The target is an EthD domain-containing protein from Acuticoccus: MITRIGLFDGTIRPGREAAFYAYVWETMLPVWQAFPGLRELDVLTGDSPELGKAYPLVTSFRFDDRAALEAALASPERQTSLEKTRGLLEMFDGRVMHQVLAPLSRP

The starting nanobody, numbered sequentially along its chain, is: QVQLVESGGGLVQAGGSLRLSCAASGFIEGIVIMAWYRQAPGKEREWVAAINVGDDSTRYADSVKGRFTISRDNAKNTVYLQMNSLKPEDTAVYYCNVFKSVSPFKWVAYWGQGTQVTVSA

Modelled complex:
Amino acid sequence: MITRIGLFDGTIRPGREAAFYAYVWETMLPVWQAFPGLRELDVLTGDSPELGKAYPLVTSFRFDDRAALEAALASPERQTSLEKTRGLLEMFDGRVMHQVLAPLSRP
Amino acid sequence: QVQLVESGGGLVQAGGSLRLSCAASGFIEGIVIMAWYRQAPGKEREWVAAINVGDDSTRYADSVKGRFTISRDNAKNTVYLQMNSLKPEDTAVYYCNVFKSVSPFKWVAYWGQGTQVTVSA
């Protein structure tokens, strides 16, 4: 399993919280759910941070392997996701950070 | 858990047609996408077509547009792939796939075992 984490590092602009999450539910989710080769999708919000601030949105996309992930990133669905994310970011002060994660392996 | 049973594969000559079926059973509540993938020998599995359960909107890979049609029967929880104008390049194992909510925040894919389609010249 290969995981791609999206971390929304920042704050939702004042007064836009309801609109931000509505956009995630109504616009982003249908696009994310359609990613080819996707094994699992988690869409989460930060809660009770131990230190610092909670992240308003965290996504986890899981694929069987690197090839499946790369096929999804090259897909028309990924292009649509990039375009739609611009509308989400109009309500957000910050950045989206991505990290590809592999299982910890023993030497 | 969801069980997926594919049928309709076989041997067909180029220019011919086949219709694949996939029946979903078990815990089928929360299916949001039904799709077909294929894998040719020595190649990676590729997406072919998908249908959105909410509005029946469809999407197709460029290699099959105009030749393949995805549809579904909600009453039977069944997705179909009508494959017309088949080419030798369409030879592959075809896999049924559903993407389903398993909690308010999590979606998971389920796969069938696949059905062989062979297109002879």

Every structure and binding outcome here is computed, and none comes from measurement.

The first step, I33V in the binder's CDR1, is expected to enhance affinity. Ile33 rests against the target's Gln33, whereas valine, one carbon smaller, only grazes that residue and the neighboring Ala34. The contacts do not explain why a lighter touch helps. The Val33 design becomes the incumbent, the best so far and the base for further mutations.

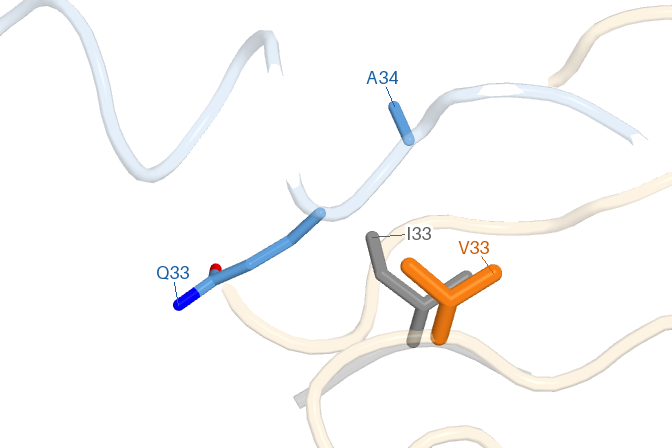
I33V beside target Gln33 and Ala34, with the old side chain gray, the new one orange and target residues blue. Only one of the repeated predictions is pictured each time, with dashes for its possible hydrogen bonds; the discussion ignores those that don't recur across predictions.

Pairing F105K with W107T in CDR3 is expected to reduce affinity sharply. In the incumbent, Phe105 lies against target Leu44, and Trp107 spans target Trp25, Leu29, Gln33, Leu41 and Val43. Their backbones also hydrogen-bond to those of target Val43 and Leu41, respectively. The variant cannot be placed reliably, perhaps because it strips two aromatic rings from a largely nonpolar surface, but neither mutation can be singled out.

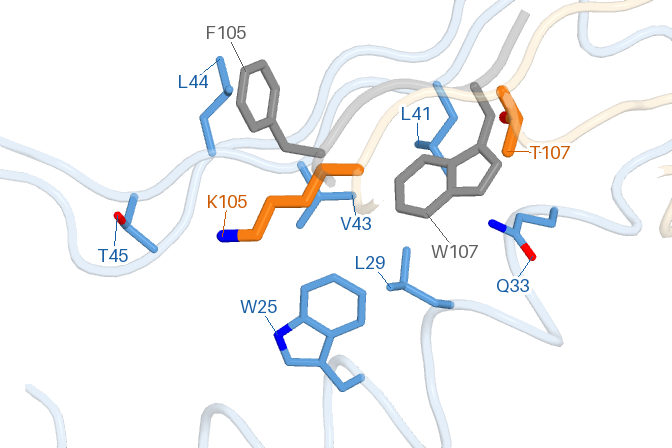
F105K and W107T with target Trp25, Leu29, Leu41, Val43 and Leu44.

W107Q alone is also expected to reduce affinity greatly, and it yields no dependable binding geometry. Glutamine could in principle keep the backbone hydrogen bond to target Leu41, so the likelier loss is the broad indole ring. A flexible polar side chain is a poor cover for the target's Leu29, Leu41 and Val43.

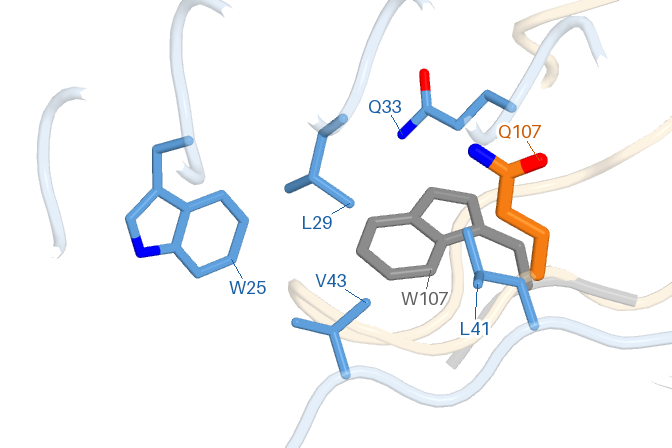
W107Q laid onto the incumbent's pose, among target Trp25, Leu29, Gln33, Leu41 and Val43.

The next step combines G30N with W107V and is expected to reduce affinity severely, leaving the complex uncertain. The binder's Gly30 has no stable target contact, though replacing it could alter CDR1. Valine keeps position 107 hydrophobic but probably cannot reach across the patch that tryptophan covers. That reading agrees with W107Q, although G30N may contribute.

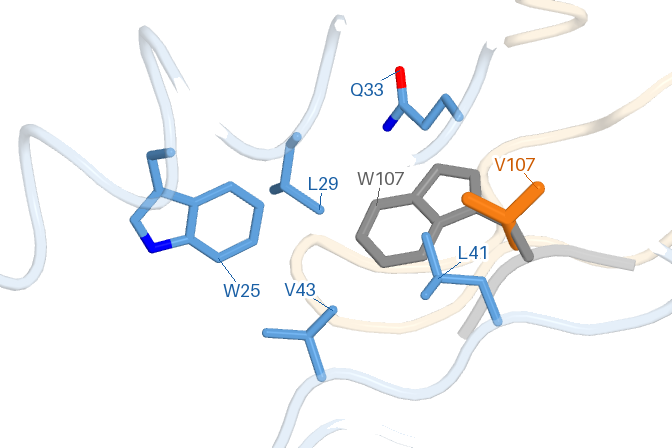
W107V overlaid on the incumbent's pose, with target Trp25, Leu29, Gln33, Leu41 and Val43.

In CDR2, R59Y is expected to reduce affinity by a wide margin. Arg59 forms a salt bridge with target Glu77, donates a hydrogen bond to the backbone of target Ala34, and lies against both. With tyrosine, no convincing complex emerges. The missing positive charge and a rigid ring in place of a flexible chain are both plausible causes.

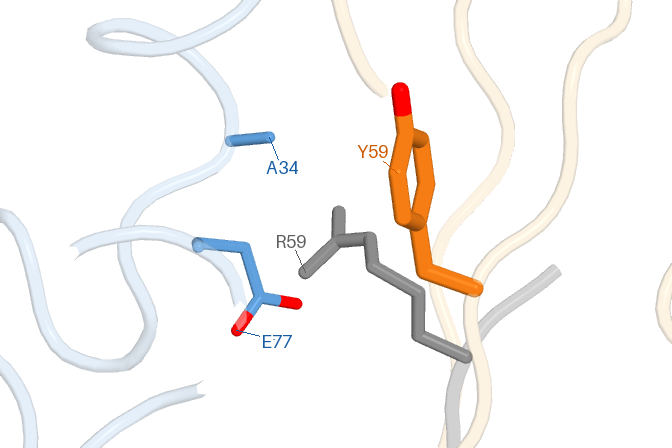
R59Y near target Ala34 and Glu77.

Together, N52V and K106R are expected to reduce affinity steeply. The binder's Asn52 only brushes target Ala34, while Lys106 makes salt bridges to target Glu40 and Asp42. Arginine preserves the charge, yet the variant has no trustworthy placement. Its larger head may fit poorly between the acids, or valine may disturb CDR2; this step cannot separate the two.

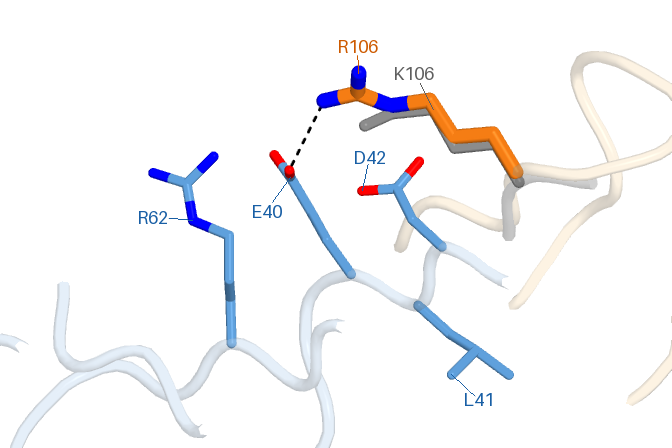
K106R with target Glu40, Leu41, Asp42 and Arg62.

The single mutation F105R is expected to reduce affinity strongly. Phe105 offers a side-chain contact with target Leu44 and a backbone hydrogen bond with target Val43, while the arginine variant finds no settled position. A long, charged side chain may be unwelcome beside these nonpolar residues, which does not establish that the ring itself is needed.

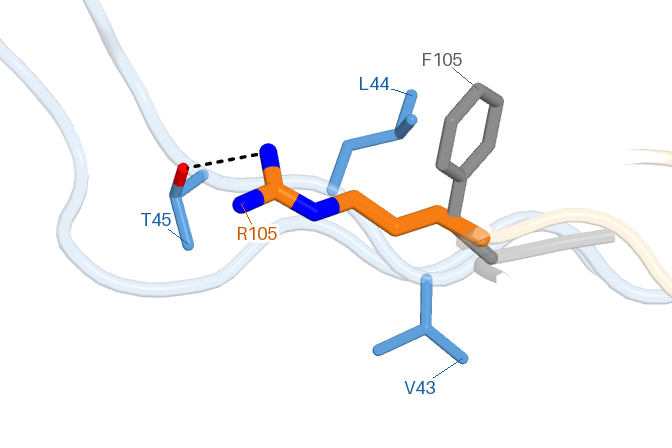
F105R alongside target Val43, Leu44 and Thr45.

F99L with A109V is expected to reduce affinity markedly, and the binder's placement becomes unreliable. Phe99 in CDR3 nestles among target Gln33, Leu38, Glu40 and Leu41, and Ala109 sits against target Arg39, their backbones hydrogen-bonded. Leucine may underfill the first site, and branched valine may crowd the second. The incumbent still carries only I33V.

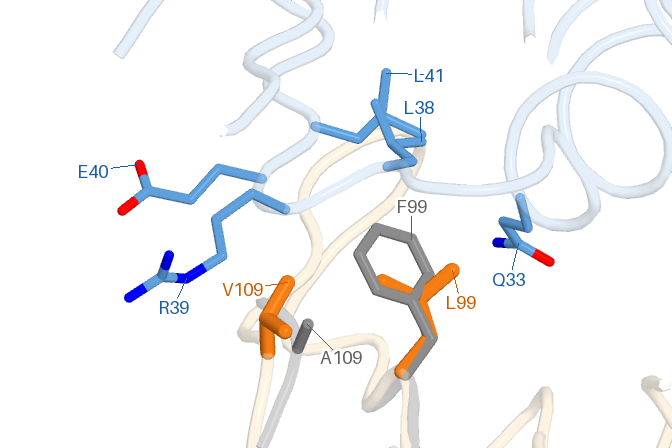
F99L and A109V laid onto the incumbent's pose, with target Gln33, Leu38, Arg39, Glu40 and Leu41.

Combining F99M and V108L is expected to reduce affinity. Of the target residues that Phe99 touches, methionine retains only Leu38, while Leu108 meets target Glu40 as valine does. Elsewhere, binder Val33 settles against target Gln33 and Ala34, but Trp107 loses target Trp25. Thinner packing at position 99 is the most apparent cause, though it is not isolated.

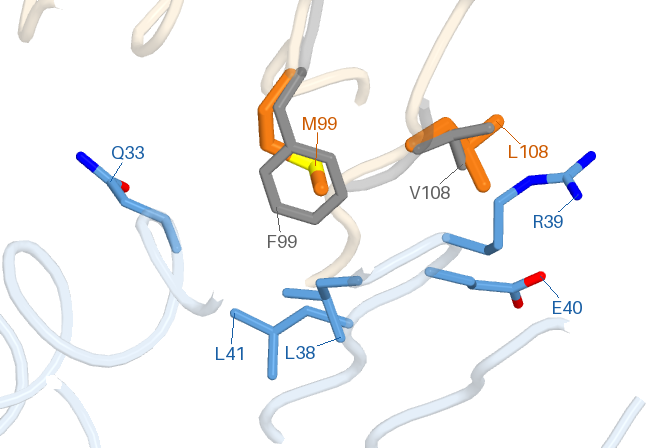
F99M and V108L with target Gln33, Leu38, Arg39, Glu40 and Leu41.

V108K is expected to enhance affinity, and it joins I33V in the incumbent. Both valine and lysine lie against target Glu40. A positive charge near this acid plausibly improves the electrostatic match, although no salt bridge from Lys108 is modelled.

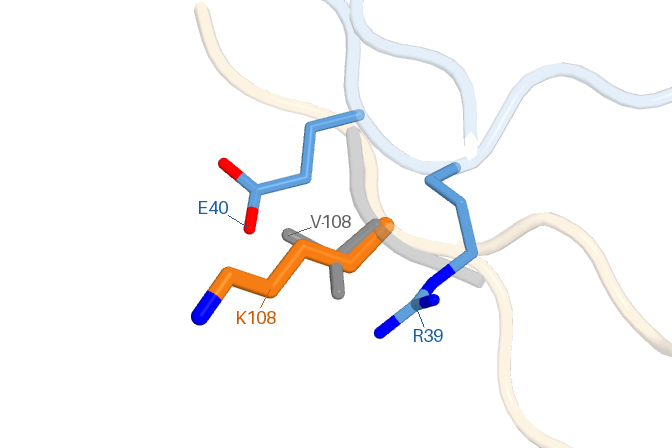
V108K next to target Arg39 and Glu40.

On this new incumbent, K106H is expected to reduce affinity drastically. Lys106 pairs with target Glu40 and Asp42 despite the like charge of target Arg62 nearby. Histidine is shorter and mostly neutral, so it probably cannot sustain those salt bridges, and the variant has no clear bound arrangement.

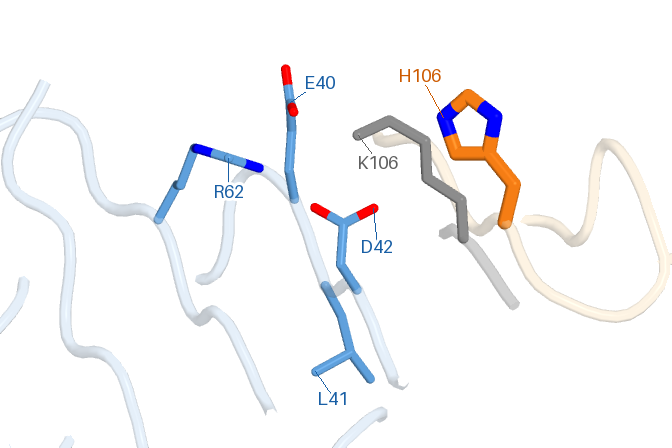
K106H superimposed on the incumbent's pose, near target Glu40, Asp42 and Arg62.

At the same position, K106Y is likewise expected to reduce affinity greatly, with no credible complex. Tyrosine has reach and can hydrogen-bond, but brings no positive charge to target Glu40 and Asp42. Taken with histidine and the less clear-cut arginine result, this suggests that both the charge and the slim shape of lysine matter.

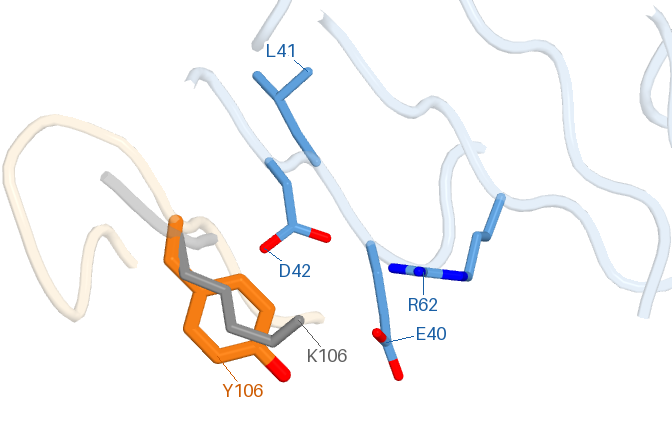
K106Y laid onto the incumbent's pose, near target Glu40, Asp42 and Arg62.

A109F is expected to reduce affinity heavily. The backbone hydrogen bond between Ala109 and target Arg39 holds the chains close together, which may leave too little room for a rigid phenyl ring. The variant's placement is too uncertain to confirm a clash.

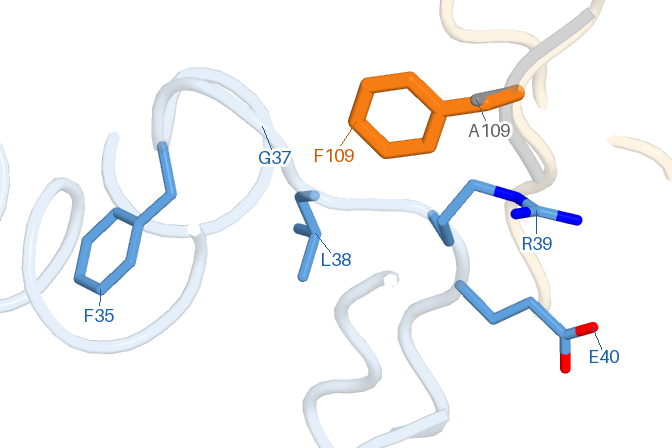
A109F overlaid on the incumbent's pose, with target Phe35, Gly37, Leu38, Arg39 and Glu40.

The step joining N52S and F105G is expected to enhance affinity, and both mutations enter the incumbent. Ser52, like asparagine, only skims target Ala34. Gly105 gives up the contact with target Leu44 but keeps the backbone hydrogen bond to target Val43, and binder Arg59 loses its hold on target Ala34. These losses do not explain a gain. Glycine may let the loop adopt a more relaxed shape, but neither mutation can take the credit alone.

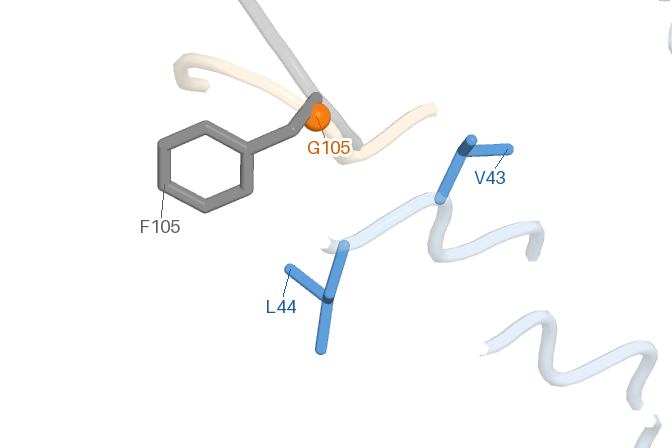
F105G beside target Val43 and Leu44.

F99H and K108S together are expected to reduce affinity sharply, leaving no reliable binding mode. Histidine puts a smaller, polar ring where Phe99 meets target Leu38 and Leu41, while serine removes the positive charge beside target Glu40. Either change, or both, could be responsible.

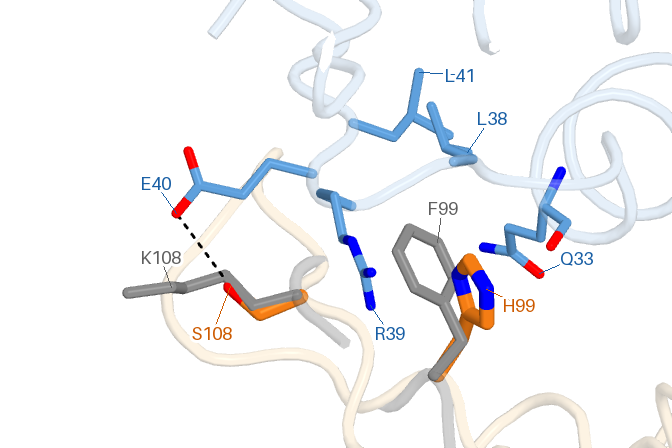
F99H and K108S laid onto the incumbent's pose, with target Gln33, Leu38, Arg39, Glu40 and Leu41.

Back in CDR2, R59S is expected to reduce affinity. Serine hydrogen-bonds to target Glu77, replacing the salt bridge and packing of arginine, and binder Val33 gains contact with target Ala34. A neutral hydrogen bond appears to be only a partial substitute for the charge pair, so Arg59 stays.

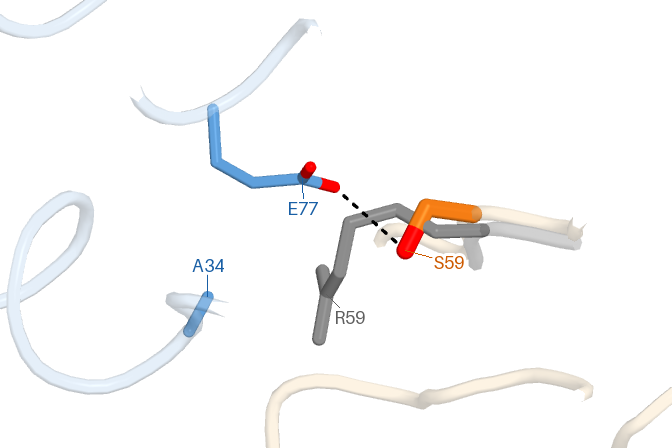
R59S near target Ala34 and Glu77.

The mutation A109Q is expected to reduce affinity. Glutamine keeps the contacts with target Arg39, leans on target Leu38 and hydrogen-bonds to its backbone, while binder Arg59 regains contact with target Ala34. However, the binder's framework Tyr37 no longer sits snugly against target Gly37. As phenylalanine also suggests, extra bulk here may disturb the surrounding fit.

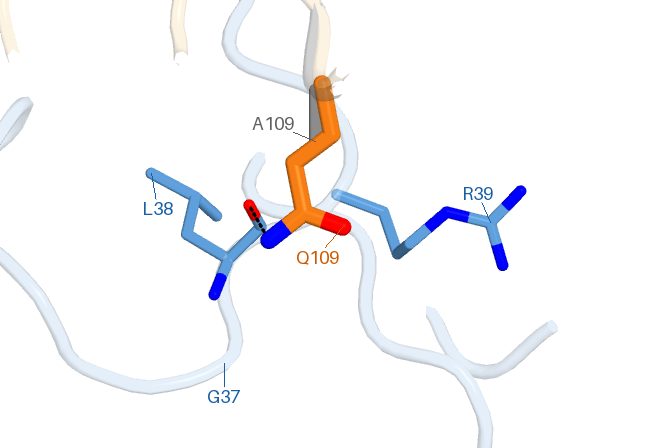
A109Q with target Gly37, Leu38 and Arg39.

The best design overall carries I33V, N52S, F105G and V108K. Its interface is predicted with confidence, and the combination is expected to enhance affinity greatly over the start.

Its sequence is: QVQLVESGGGLVQAGGSLRLSCAASGFIEGIVVMAWYRQAPGKEREWVAAISVGDDSTRYADSVKGRFTISRDNAKNTVYLQMNSLKPEDTAVYYCNVFKSVSPGKWKAYWGQGTQVTVSA

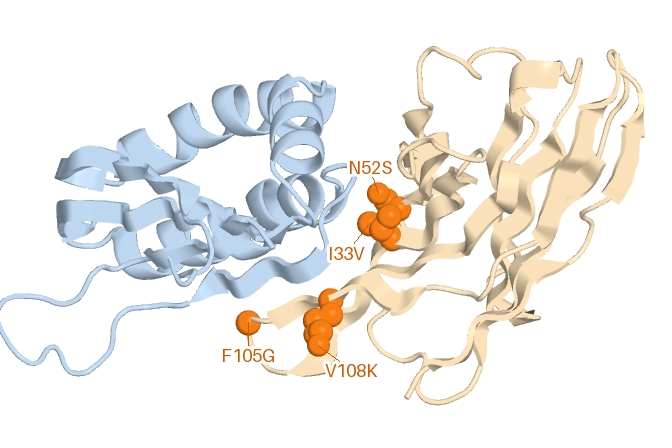
The whole final complex, with the target pale blue, the binder pale orange and side chains that differ from the start as orange spheres.

The predictions favor a binder whose CDR3 runs along the target's Arg39 to Val43 strand, with backbone hydrogen bonds from binder positions 105, 107 and 109. They favor large aromatic side chains as anchors: Trp107 over target Leu29, Leu41 and Val43, and probably Phe99 by target Leu38, although that position is only ever changed alongside another. Positive charge suits the target's acids, with Lys106 bridging Glu40 and Asp42, Lys108 beside Glu40, and Arg59 paired with Glu77. Binder Val32 and Val33 meet target Gln33, while framework Tyr37 and Trp47, both untested, cover target Gly37 and Pro36.

Smaller residues are preferred around these anchors: valine at binder position 33, alanine at 109, and glycine at 105 together with serine at 52. The predictions argue against shrinking the aromatic anchors, replacing Lys106 or Arg59, placing arginine at 105, or enlarging Ala109, even when the larger side chain adds contacts.